Q: What is the target, and where does the binder sit on it? These are the starting sequences.

Target: MAFTLTSPAFQNGQPIPDRHARRGDNLSPFLEWSDPPPGTRSYVLVMEDTDAPSQASRHWVVYDIGGDRRHLAEGRSSKARTEDLPHGFNDFGNLHYDGPDLHPGYKPHTYRFRLAALGIANLPIGPEPDALVVWQAARENMLGEAELIGTYG

Binder, a 68-residue miniprotein: NNNESSGFTEEDLRDLFEYHAKLRLQEGVKLDVEALAAKFLEYLKGYDVDKMSFEELHQLIQEFLASQ

A: The target is a YbhB/YbcL family Raf kinase inhibitor-like protein from an unclassified Mesorhizobium. The site is mostly loops, including Pro8, Phe30, Arg70, His71, Ala73 and Glu74, with a strand running through Glu32 to Ser34 and a helix bearing Arg19. The binder meets it with helices 1 and 3. All structures and outcomes here are computed, not measured.

Q: Take Y19N with H58T. Binder Tyr19, in helix 1, rests against target Pro8, Phe30 and Glu74. Binder His58, in helix 3, contacts target Pro8 and hydrogen-bonds to Glu32. Does predicted binding improve on the start?

A: No, it declines sharply, and no reliable binding pose emerges. Losing two rings around target Pro8 may be the cause, but the edits' effects cannot be separated.

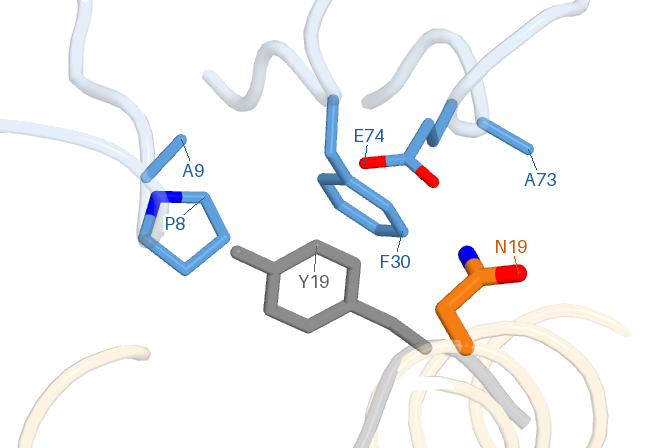
Y19N laid onto the earlier pose near target Pro8, Phe30 and Glu74, with the old side chain gray, the new one orange and target residues blue. Only one of the repeated predictions is pictured each time, with dashes for its possible hydrogen bonds; only those that persist from model to model count as bonds in the text.

Q: How does Y19H fare alone, replacing the ring that meets target Pro8, Phe30 and Glu74?

A: It is predicted to fare far worse, with no dependable pose. Histidine is smaller and more polar than tyrosine, so it probably covers the proline and phenylalanine poorly.

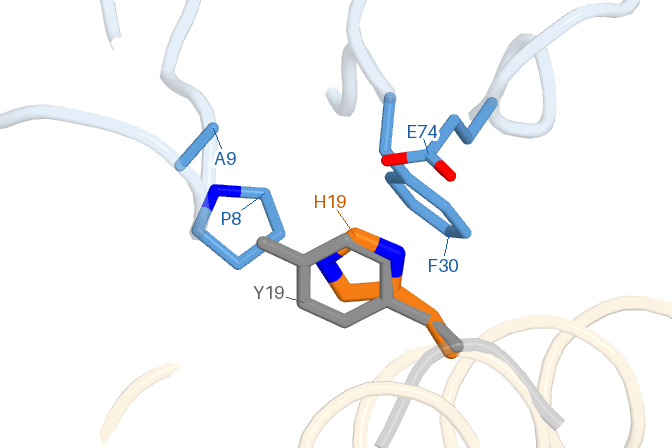
Y19H beside target Pro8, Ala9, Phe30 and Glu74.

Q: Binder Leu16, in helix 1, lies against target Phe30. What affinity change is expected for L16Q?

A: A large decrease, and the binder's placement becomes uncertain. A polar amide is probably a poor substitute for leucine against that aromatic ring.

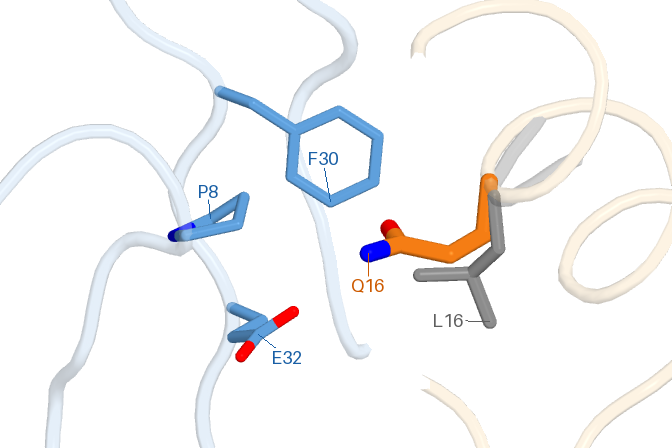
L16Q laid onto the earlier pose, near target Pro8, Phe30 and Glu32.

Q: S6K and L31G change binder loop residues with no steady target contact. Is the prediction better, worse or a tie?

A: A tie. Binder Lys6 only grazes target Asp68 and Arg70, and binder Gly31 makes no lasting contact, so both seem peripheral. The start remains the working design.

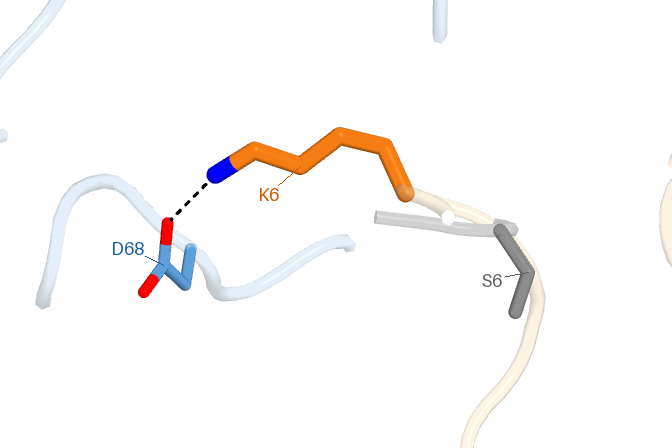
S6K near target Asp68.

Q: H58M replaces the binder histidine that touches target Pro8 and hydrogen-bonds to Glu32. Does modelled binding improve?

A: No, it falls steeply, leaving no trustworthy pose. Methionine offers bulk but cannot donate that hydrogen bond, which suggests that histidine's polar ring matters here.

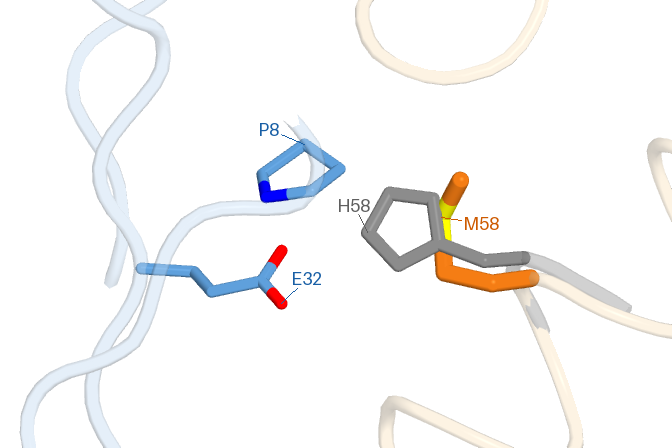
H58M laid onto the earlier pose, beside target Pro8 and Glu32.

Q: How does L16E fare, putting an acid where the binder's leucine meets target Phe30?

A: Far worse in the prediction, with no convincing placement. Burying a charge against Phe30 is likely costly, and nearby target Glu32 may repel it.

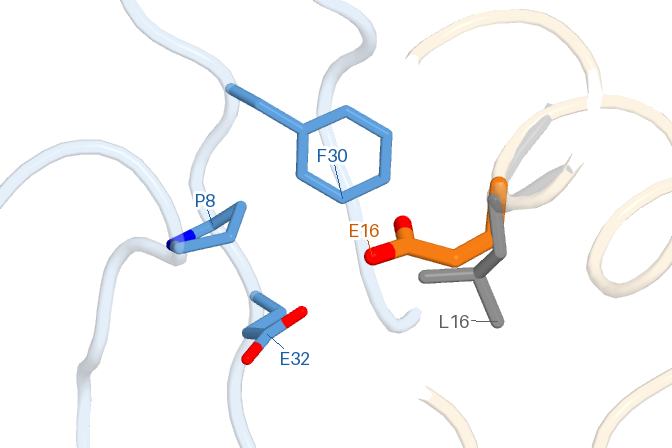
L16E laid onto the earlier pose, near target Pro8, Phe30 and Glu32.

Q: Binder Leu16 and Tyr19 share target Phe30, and the tyrosine also reaches Pro8 and Glu74. What affinity change is expected from L16F with Y19F?

A: A large decrease, without a reliable pose to inspect. The added bulk at 16, the lost hydroxyl at 19 or their combination could be responsible.

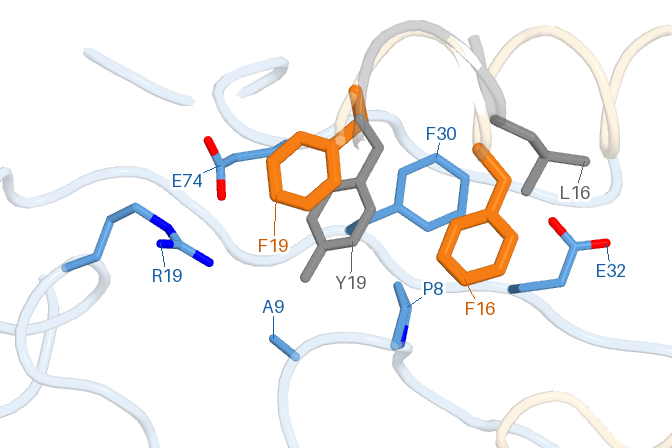
L16F and Y19F among target Pro8, Phe30, Glu32 and Glu74.

Q: D12H comes with L23D, both in helix 1. Binder Asp12 touches and hydrogen-bonds to target His71, while binder Leu23 just brushes target Arg19. Better, worse or tie?

A: A predicted tie, in a shifted pose. Binder His12 hydrogen-bonds to target Glu32 and lies against it, Arg70 and His71, while binder Asp23 has no steady partner. Binder Glu11 gains a salt bridge to target Arg69 and contact with His71, and binder Asp15 reaches target Phe30.

However, binder Gln26 loses its hydrogen bond to target Arg19, and binder Phe54 leaves target Arg70. Gains and losses plausibly cancel, and neither edit is kept.

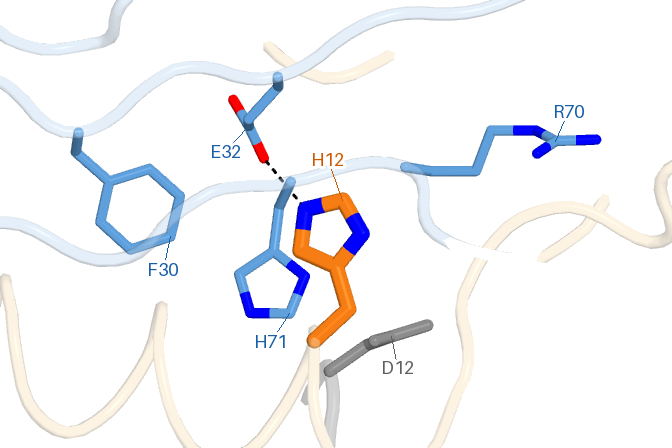
D12H among target Phe30, Glu32, Arg70 and His71.

Q: Binder Asp15, in helix 1, hydrogen-bonds to target His71 and sits against it and Ala73. Does D15Y improve predicted binding?

A: No, it declines. The binder adopts a different pose, with its Tyr15 against target Phe30 and Glu74. That packing apparently fails to replace what the short acid provides at His71.

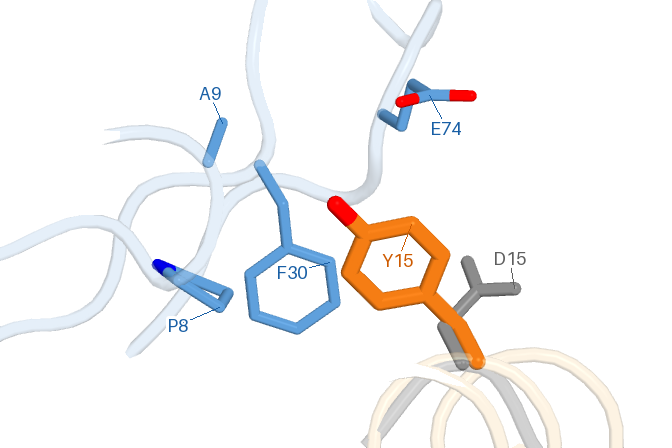
D15Y near target Pro8, Phe30 and Glu74, with the old binder laid onto the new pose.

Q: How does L16Y with F54H fare? Binder Leu16 touches target Phe30, and binder Phe54, in helix 3, leans on target Glu32 and Arg70.

A: It is predicted to fare far worse, and no clear pose results. Both edits add polarity where nonpolar side chains pack, so either could be at fault.

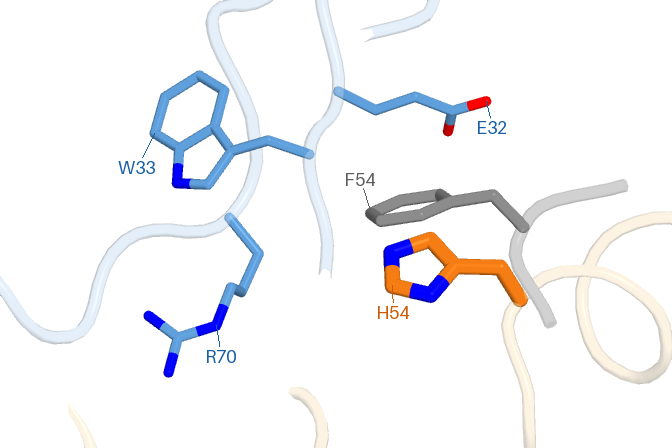
F54H beside target Glu32, Trp33 and Arg70.

Q: E10K in helix 1 and Q59P in helix 3 replace binder residues without lasting target contacts. What is the expected affinity change?

A: None to speak of. Neither new residue engages the target, which may explain the tolerance, although proline often disrupts helices. The working design is still the start.

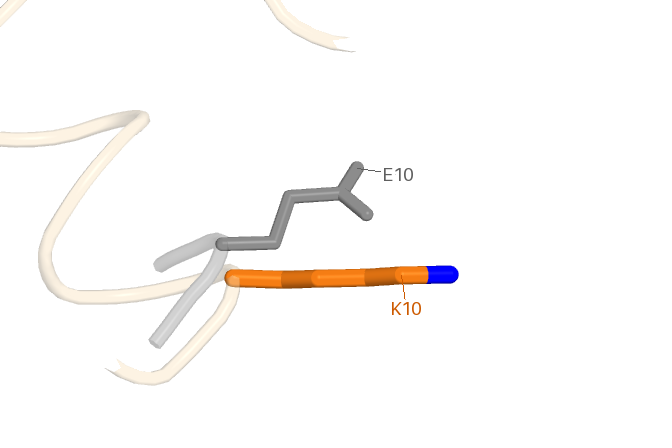
E10K, with no target residue close enough to draw.

Q: Binder Gln26, in helix 1, hydrogen-bonds to target Arg19. Is Q26E better, worse or a tie?

A: Better, by prediction. The pose shifts, and binder Glu26 forms a salt bridge with target Arg19. Glutamate keeps glutamine's reach while adding a charge opposite to arginine's, the likely source of the gain. Q26E enters the working design.

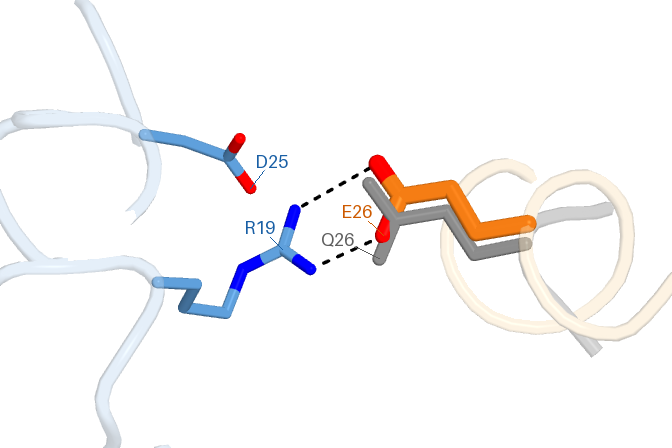
Q26E near target Arg19 and Asp25.

Q: S5T and S6A sit in a binder loop. Both serines graze target Arg70, and the first also brushes target Asp35. Does predicted binding improve on the new working design?

A: No, it is on a par. Binder Thr5 has no steady contact, and binder Ala6 still skims target Arg70. Such light touches seem to matter little, and the edits are dropped.

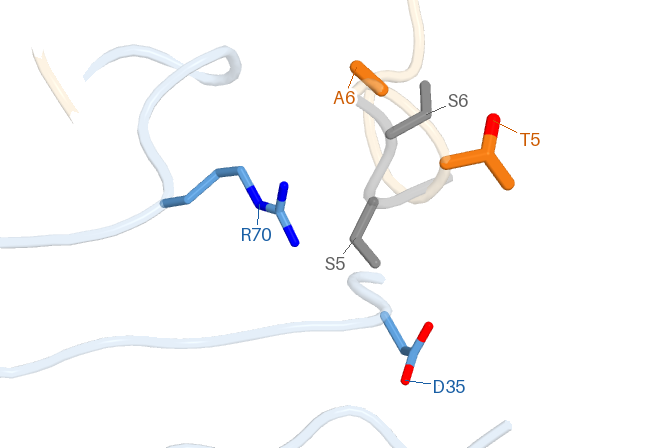
S5T and S6A near target Asp35 and Arg70.

Q: How does N3F with A37F fare? Binder Asn3, in a loop, rests on target Thr40, while binder Ala37, in helix 2, has no regular target partner.

A: It is predicted to fare far better, and both edits are carried forward. Neither new phenylalanine steadily touches the target. Elsewhere, binder Phe54 gains contact with target His71, while binder Asp12 loses its hydrogen bond to it. These contacts do not explain so large a gain, and neither edit can be credited alone.

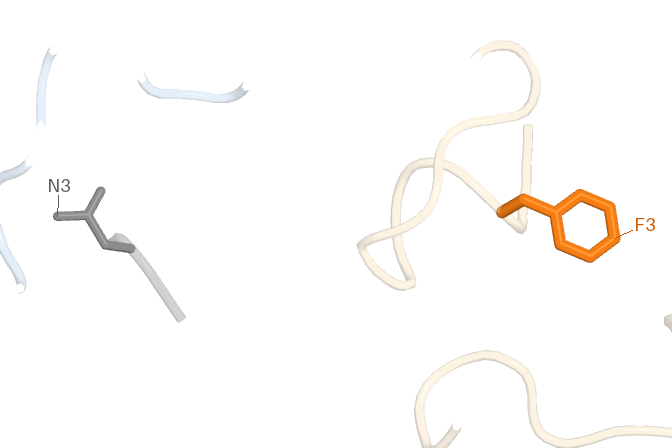
N3F, with the old binder laid onto the new pose and no target residue close enough to draw.

Q: N2H changes a binder loop residue with no steady target contact, and L16F replaces the leucine on target Phe30. What affinity change is expected together?

A: An increase, and both join the working design. Binder His2 makes no lasting contact, but binder Phe16 spans target Phe30 and His71. Binder Phe54 trades target Arg70 and His71 for Trp33.

The broader nonpolar surface at 16 plausibly helps, though it is not isolated. This also casts suspicion on Y19F in the earlier pairing with L16F, but the rest of the binder differs too.

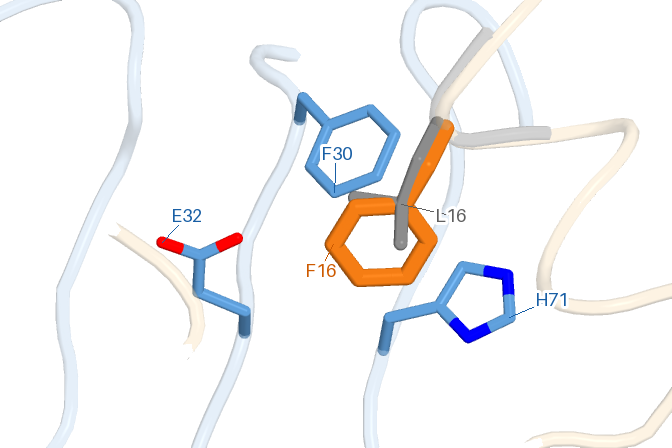
L16F beside target Phe30, Glu32 and His71.

Q: Binder Asp12 now rests against target His71, and binder Phe54 against target Glu32 and Trp33. Is D12K with F54Y better, worse or a tie?

A: Worse in the prediction, so neither is kept. Binder Lys12 still touches target His71. Binder Tyr54 retains the ring's contacts and adds hydrogen bonds to the backbone of target Trp33 and Arg70. The contacts do not explain the decline, though reversing the charge at 12 or stripping water from the new hydroxyl might carry a cost.

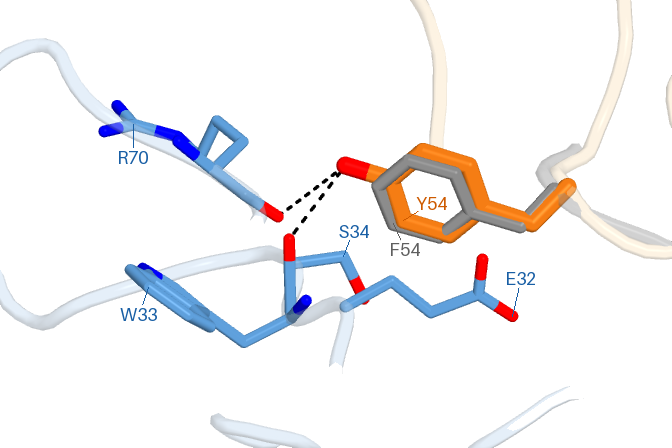
F54Y among target Glu32, Trp33, Ser34 and Arg70.

Q: Which design is best overall?

A: The one carrying N2H, N3F, L16F, Q26E and A37F, which is predicted to bind far better than the start.

Its sequence: NHFESSGFTEEDLRDFFEYHAKLRLEEGVKLDVEALFAKFLEYLKGYDVDKMSFEELHQLIQEFLASQ

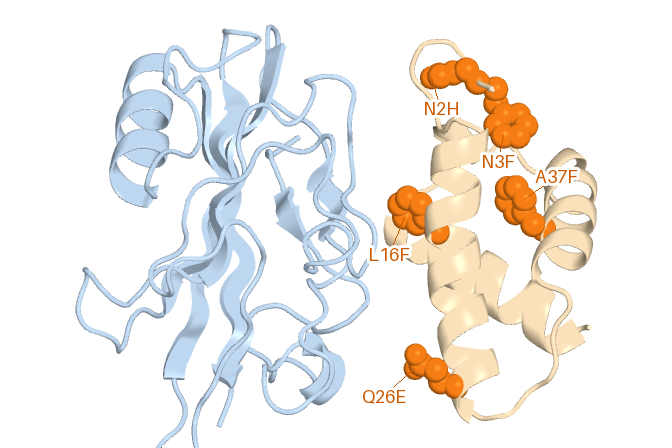
The whole final complex, with the target pale blue, the binder pale orange and side chains that differ from the start as orange spheres.

Q: What does this target want from a binder?

A: The predictions favor packing around target Pro8 and Phe30, supplied by binder Tyr19 and a nonpolar residue at 16, phenylalanine in the best design. From helix 3, they favor binder Phe54 against target Glu32 and Trp33, and binder His58 touching target Pro8 while hydrogen-bonding to Glu32.

Around that center, they favor matched polar partners: binder Asp15 for target His71, and binder Glu26 for target Arg19. In the best design, binder Asp12 also touches target His71, and binder Lys22 forms a salt bridge with target Glu74, despite lying near the like-charged Arg19. Binder Phe3 and Phe37 are favored as a pair, for unclear reasons.

The predictions argue against glutamine or glutamate at binder position 16, histidine at 19, methionine at 58 and tyrosine at 15. More polar rings at 54 are also suspect, though they appear only alongside other edits.